# Designing a nanobody against an HTH arsR-type protein

The target is an HTH arsR-type domain-containing protein from Paracoccaceae.

Target sequence: MKPSKTQERNAAFFNALSHRRRQMLCEILLKQGSNGLPYGALLYKSGLKTATLAHHLRFMDQGGILKRKQKGRETWISVDIAHLRNASIEFTQSVATV

Starting nanobody, numbered sequentially rather than by an antibody scheme: QVQLQESGGGLVQAGGSLRLSCAASGSLDGAIFQGWYRQAPGKLRELVAAIIVRRLIDYADSVKGRFTISRDNAKNTVYLQMNSLKAEDTAVYYCNALKMTSGGLALYWGQGTQVTVSS

Predicted structure:
């Protein structure tokens, strides 16, 4: 039996948050509010090497928790706050009613 | 293994305040979600307040402006400050935490603490 698309999205979401560095990246971006940070500023604040940051951002993208917006010549990265909130709460609420 | 214990419940008059505590007996490093729920008689357990990835805070509409969730990392404790209490806030209050462990995603619940708001 193959997992449903909902099960696959939930697995990717929780996988994106199940690493200390990805939670750190979430916290850094959440401190900036809805605007987030340009890529270079995130690299500097994270203290990660470029390849390591790119690796973790791919997992976070797959989990649906990032937004990217072009502002001039820079790409700004922020947390999709609505998705982070809704996915976390809907999962936890569904098990709370059992 | 993490165990959660609520305290601070009791009887209070409408308009009054209570502070609930949720003490953890193990590491919650890396917890994705820490929250407070409540369940009134004959009703489903409902979310009251949550901290997501230790930073994003969310409240049920019915408690916004009256309740505040906070965390004390040194004491490994999450609090719910409840002000301007109303009769409809009467319920058993539970805390929980969702954490990824080496064995997978783990959800922990406390035993609950009764809050009763009299008119």

Nothing here comes from experiment: all structures and effects on binding are computed predictions.

## CDR2 and CDR1

Problem: What does R55N, from arginine to a shorter, neutral amide, do in the binder's CDR2?

Solution: It is predicted to be neutral, so the start remains the running best. Arg55 touches target Leu30 and the like-charged Lys31. Asn55 leaves Lys31, keeps Leu30 and hydrogen-bonds to the target's Glu27 backbone, while binder Arg54 gains a salt bridge to Glu27. This attractive chemistry brings no net gain.

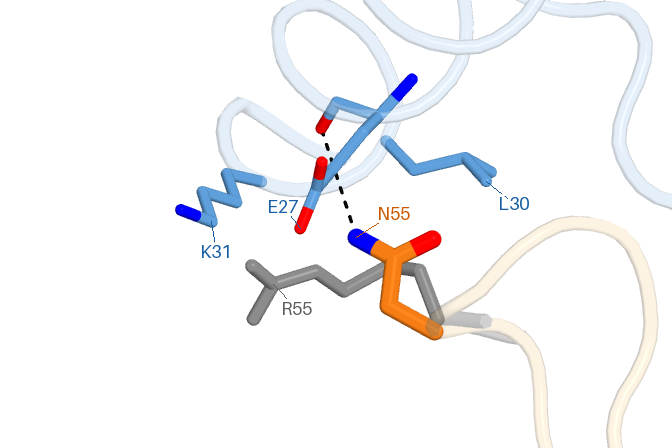
R55N beside target Glu27, Leu30 and Lys31, with the old side chain gray, the new one orange and target residues blue. Each close-up shows one of several predicted models, with close polar atoms joined by dashes; the text goes by what most predictions agree on, which may be fewer bonds.

Problem: What happens when F33S removes an aromatic ring from CDR1?

Solution: Predicted binding is about the same, and Phe33 stays. The ring rests against target Thr92, whereas serine finds no steady partner. New framework contacts, including binder Trp109 with Thr92, may compensate.

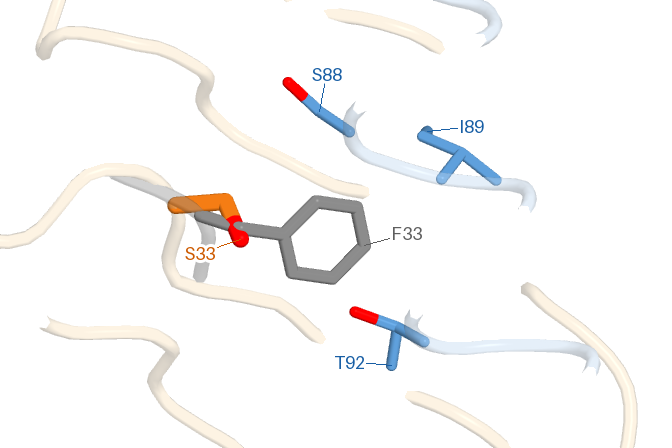
F33S near target Ser88, Ile89 and Thr92.

Problem: Does lengthening an acid in CDR2, through D58E, matter?

Solution: The design ties in silico and is set aside. Either acid touches target Arg85 and Ile89 and forms a salt bridge with Arg85.

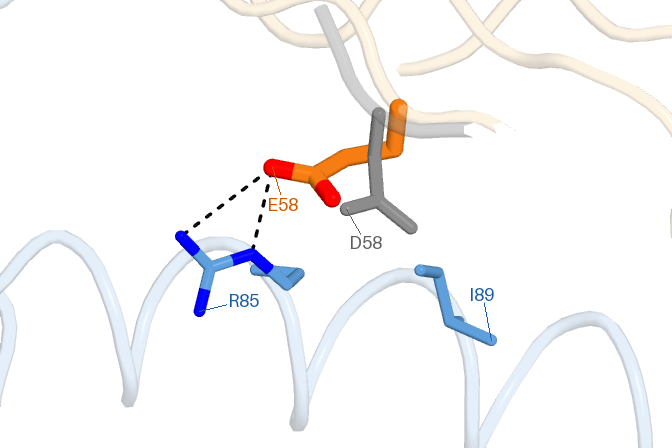
D58E with target Arg85 and Ile89.

Problem: How does a polar side chain fare in CDR1 with I32Q?

Solution: It is predicted to impair binding. Ile32 lies against target Phe14 and Leu17; glutamine hydrogen-bonds to their backbones and to target Ser18, but loses the packing against Phe14. The new bonds probably do not repay the cost of taking an amide out of water.

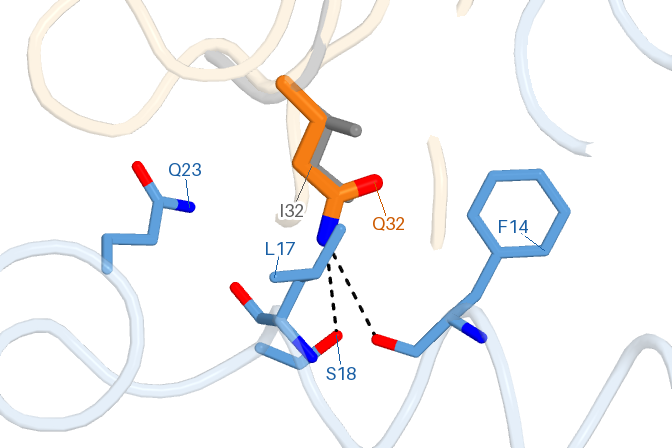
I32Q among target Phe14, Leu17, Ser18 and Gln23.

Problem: What if D58S trades the CDR2 acid for a small hydroxyl?

Solution: This is a better predicted binder and becomes the running best. Ser58 still touches target Arg85, but gives up the salt bridge and the contact with target Ile89. Those losses do not explain the gain, though perhaps either acid costs more to desolvate here than its salt bridge returns.

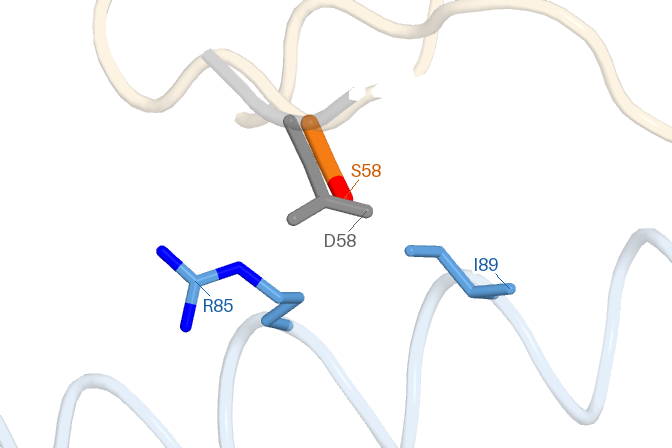
D58S beside target Arg85 and Ile89.

## The hydrophobic surfaces

Problem: With Ser58 in place, what does M100F do in CDR3?

Solution: It is predicted to improve binding and is carried forward. Met100 touches only target Ser18, while phenylalanine also reaches Phe14 and Leu17, plausibly covering more of that nonpolar surface. Nearby, binder Ile32 gains contact with target Gln23 as binder Gly30 loses its hydrogen bond there.

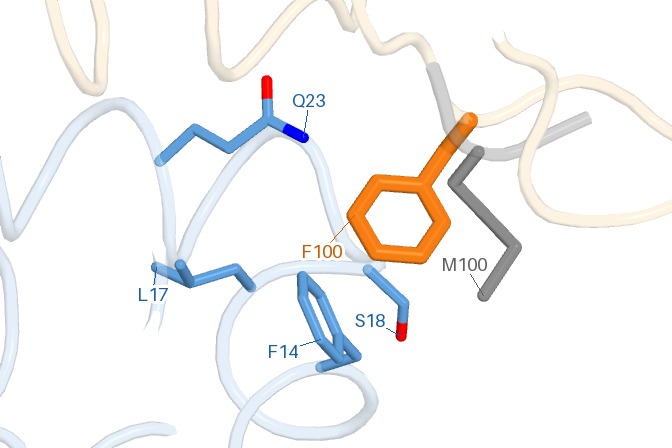
M100F among target Phe14, Leu17, Ser18 and Gln23.

Problem: What follows when I52G puts glycine into CDR2?

Solution: The design is a far poorer predicted binder. Ile52 sits against Leu84, Arg85 and Ser88 on a target helix. The variant cannot be placed reliably on the target, which suggests that this side chain helps seat the loop.

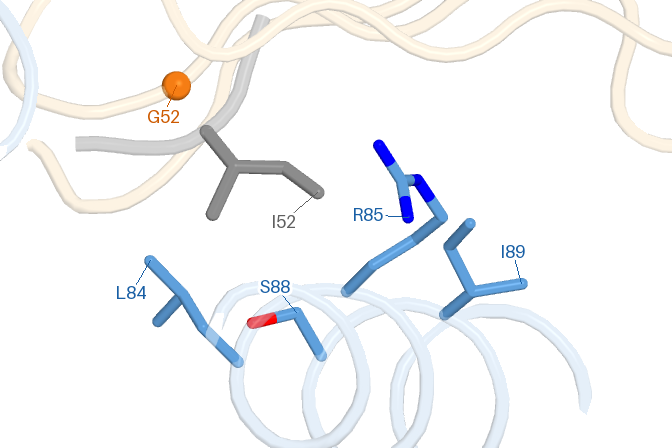
I52G laid onto the earlier design's pose, with target Leu84, Arg85, Ser88 and Ile89.

Problem: Does moving a branch point, with L56I in CDR2, make a difference?

Solution: The design underperforms the running best in silico. Both isomers touch target Leu30, Ile81, Leu84 and Arg85. However, binder Val53 loses target Leu17 and Cys26, and binder Arg55 comes near the like-charged target Lys31, so the new branching may shift the loop.

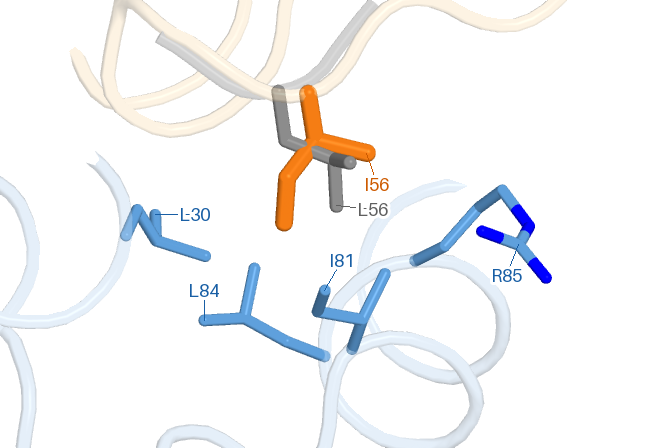
L56I against target Leu30, Ile81, Leu84 and Arg85.

Problem: How does CDR3 respond to a positive charge from F100R?

Solution: The replacement is predicted to be strongly deleterious. Arginine retains target Ser18 but loses the ring's contacts with Phe14 and Leu17. A charged tip presumably suits this hydrophobic patch poorly.

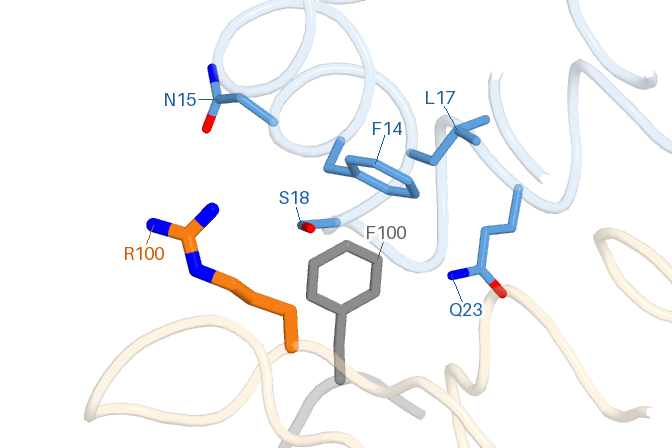
F100R near target Phe14, Asn15, Leu17, Ser18 and Gln23.

Problem: What about an unbranched hydrophobic side chain in CDR2, through L56M?

Solution: This design is expected to be a weaker binder. Methionine meets the same target residues as leucine, so the contacts offer no explanation. Together with L56I, the result suggests that leucine's particular shape matters.

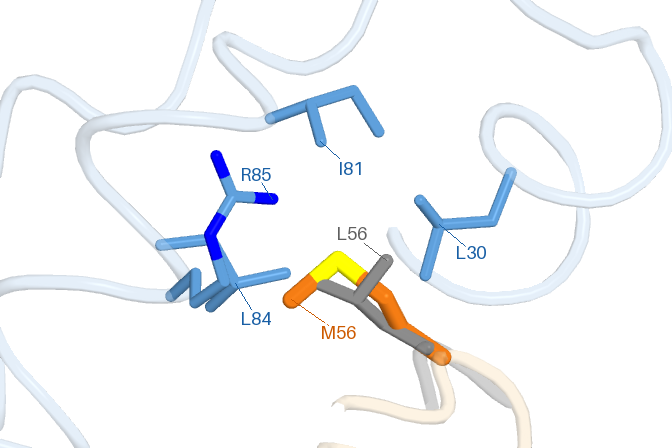
L56M against target Leu30, Ile81, Leu84 and Arg85.

Problem: How does the isomer replacement L98I fare in CDR3?

Solution: It is predicted to impair binding. Leu98 spans target Phe14 and Phe91, whereas isoleucine touches Phe91 and Thr92. Branching closer to the backbone may fit less well beside the two rings.

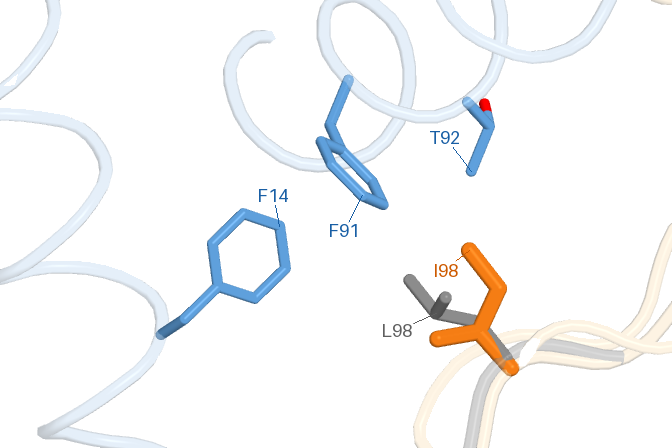
L98I with target Phe14, Phe91 and Thr92.

Problem: What if F33R puts arginine in place of the CDR1 ring?

Solution: The result is expected to be a much weaker binder. Phe33 now lies against target Ser88 and Thr92; arginine instead hydrogen-bonds to the backbones of target Ser88 and Phe91, and binder Val53 loses target Cys26 and Leu84. Since serine is tolerated in the starting design, the bulky charge is a likelier cause than the missing ring.

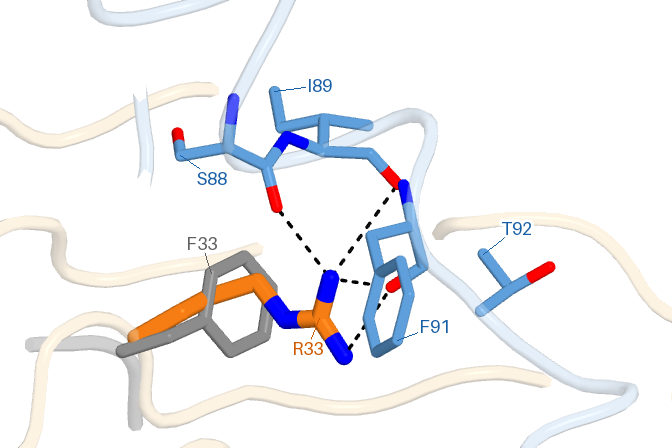
F33R beside target Ser88, Ile89, Phe91 and Thr92.

Problem: What does an acid do in CDR2 with I52E?

Solution: It is predicted to impair binding severely. In place of isoleucine's fit against target Leu84, Arg85 and Ser88, no trustworthy bound arrangement emerges, despite that arginine's positive charge. Glycine and glutamate together point to a need for nonpolar bulk.

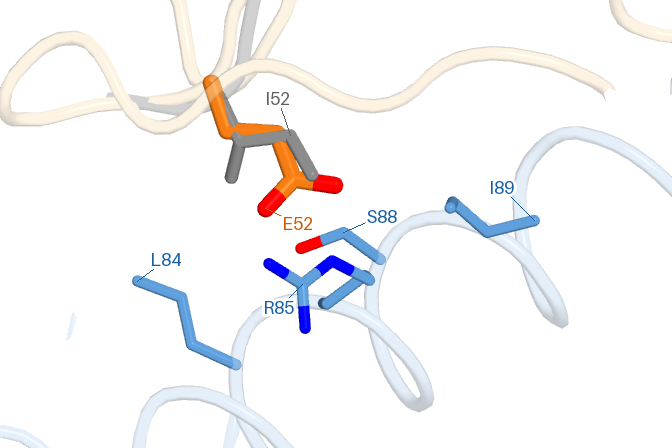
I52E laid onto the earlier design's pose, with target Leu84, Arg85, Ser88 and Ile89.

Problem: What comes of placing tyrosine in CDR3 with L105Y?

Solution: The design outperforms in silico and becomes the running best. Tyr105 keeps leucine's contacts with target Phe14 and Phe91 and adds Val95, so the larger ring probably covers more hydrophobic surface. Other contacts shift too: binder Ile32 leaves target Phe14 and Leu17 for Phe13.

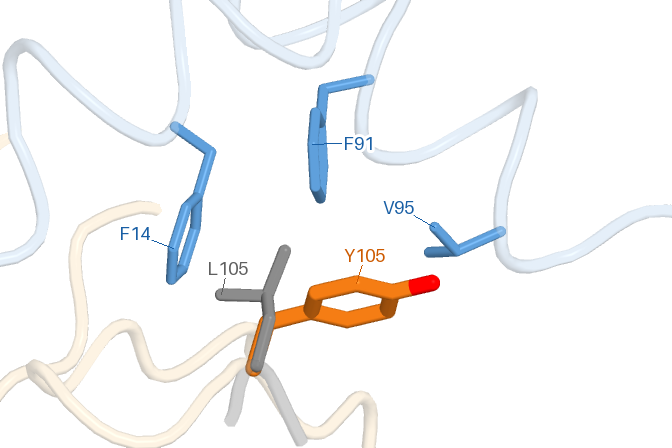
L105Y among target Phe14, Phe91 and Val95.

Problem: With Tyr105 carried forward, what does V53R do in CDR2?

Solution: It gives a far poorer predicted binder. Val53 touches target Cys26 and Leu84, and arginine trades Cys26 for Leu30. Binder Ile32, Phe33 and Ile52 lose target Gln23, Ser88 and Leu84, respectively, suggesting that the long, charged side chain unsettles both loops.

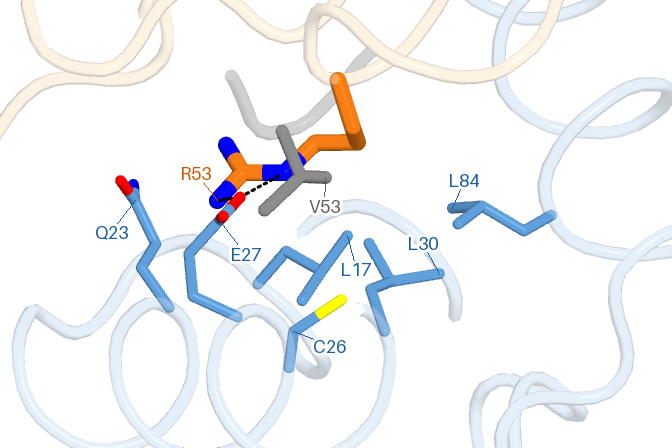
V53R among target Leu17, Gln23, Cys26, Glu27, Leu30 and Leu84.

## The middle of CDR3

Problem: Does adding a small side chain through G104S change anything?

Solution: It is predicted to be neutral, and Gly104 stays. Either residue only grazes target Phe14. Binder Ser102 loses a backbone hydrogen bond to target Ser18, while binder Arg54 moves away from the like-charged target Arg20; these effects may cancel.

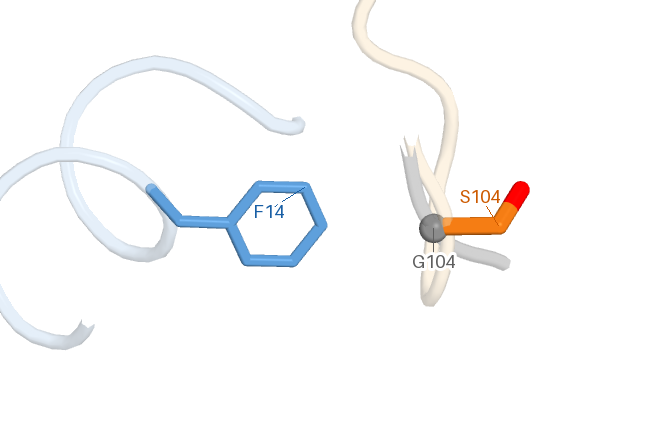
G104S beside target Phe14.

Problem: How does a larger amide fare there, with G104N?

Solution: The design is level with the running best in silico and is not kept. Asparagine also just brushes target Phe14, with the same changes elsewhere, so this position seems peripheral.

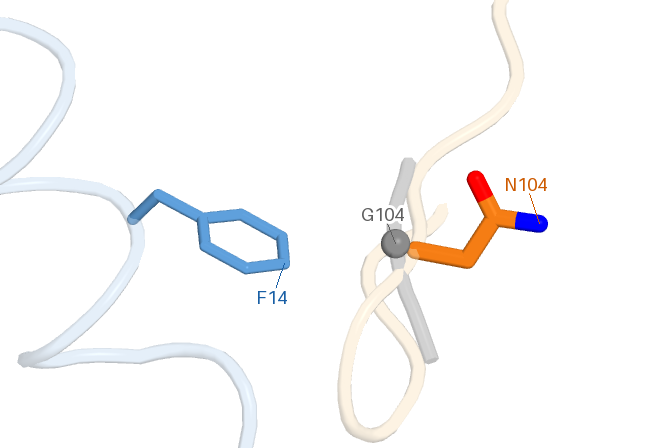
G104N beside target Phe14.

Problem: What happens if F100M now restores the original methionine?

Solution: Predicted binding is essentially unchanged, and Phe100 stays. Methionine loses target Ser18 but, like the ring, now reaches target Phe13, Phe14, Leu17 and Phe91 and keeps a backbone hydrogen bond with target Gln23. The rearrangement accompanying Tyr105 may let either side chain fill the patch, so a replacement's value can depend on its neighbours.

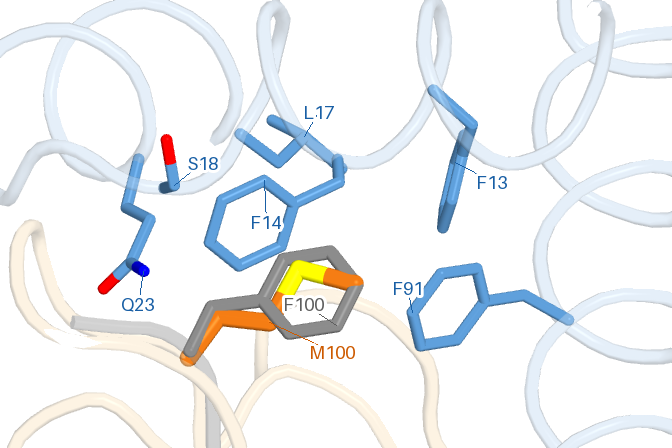
F100M among target Phe13, Phe14, Leu17, Ser18, Gln23 and Phe91.

Problem: What does the extra methyl group of S102T do?

Solution: It is predicted to be neutral and is not adopted. Threonine preserves serine's backbone-to-backbone hydrogen bond with target Ser18, which needs no particular side chain. An added contact with target His19 brings no evident benefit.

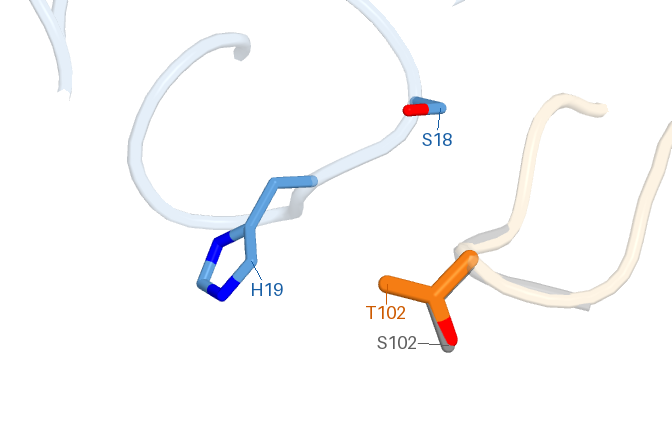
S102T with target Ser18 and His19.

## The whole interface

The overall best design is D58S/M100F/L105Y, a far better predicted binder than the start, with a confidently modelled interface.

Its sequence: QVQLQESGGGLVQAGGSLRLSCAASGSLDGAIFQGWYRQAPGKLRELVAAIIVRRLISYADSVKGRFTISRDNAKNTVYLQMNSLKAEDTAVYYCNALKFTSGGYALYWGQGTQVTVSS

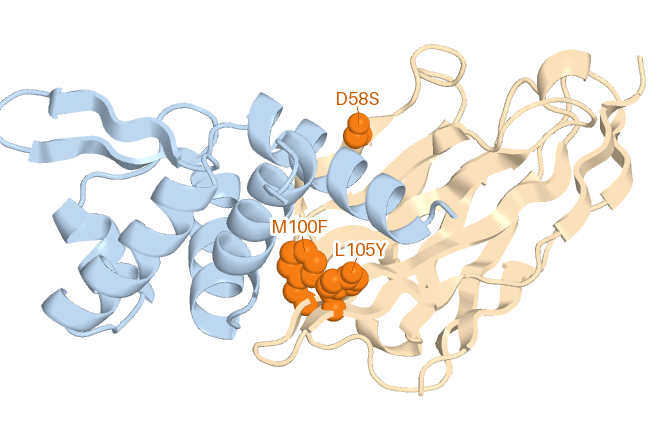
The final complex, with the target pale blue, the binder pale orange and side chains that differ from the start as orange spheres.

The predictions favor nonpolar coverage of two target surfaces. Around target Phe13, Phe14, Leu17, Phe91 and Val95, they favor a CDR3 with Leu98, Tyr105 and a large hydrophobic residue at 100: phenylalanine, or methionine once Tyr105 is present. Binder position 32 does better with isoleucine than glutamine. Around target Cys26, Leu30, Ile81 and Leu84, they favor Ile52, Val53 and Leu56 in CDR2, with serine rather than an acid at binder position 58, beside target Arg85.

Binder positions 55, 102 and 104 tolerate the polar replacements tried. The predictions argue against arginine at binder positions 33, 53 and 100, glycine or glutamate at 52, and even conservative changes to the leucines at 56 and 98. On this target they reward well-fitted hydrophobic side chains more consistently than extra hydrogen bonds or salt bridges.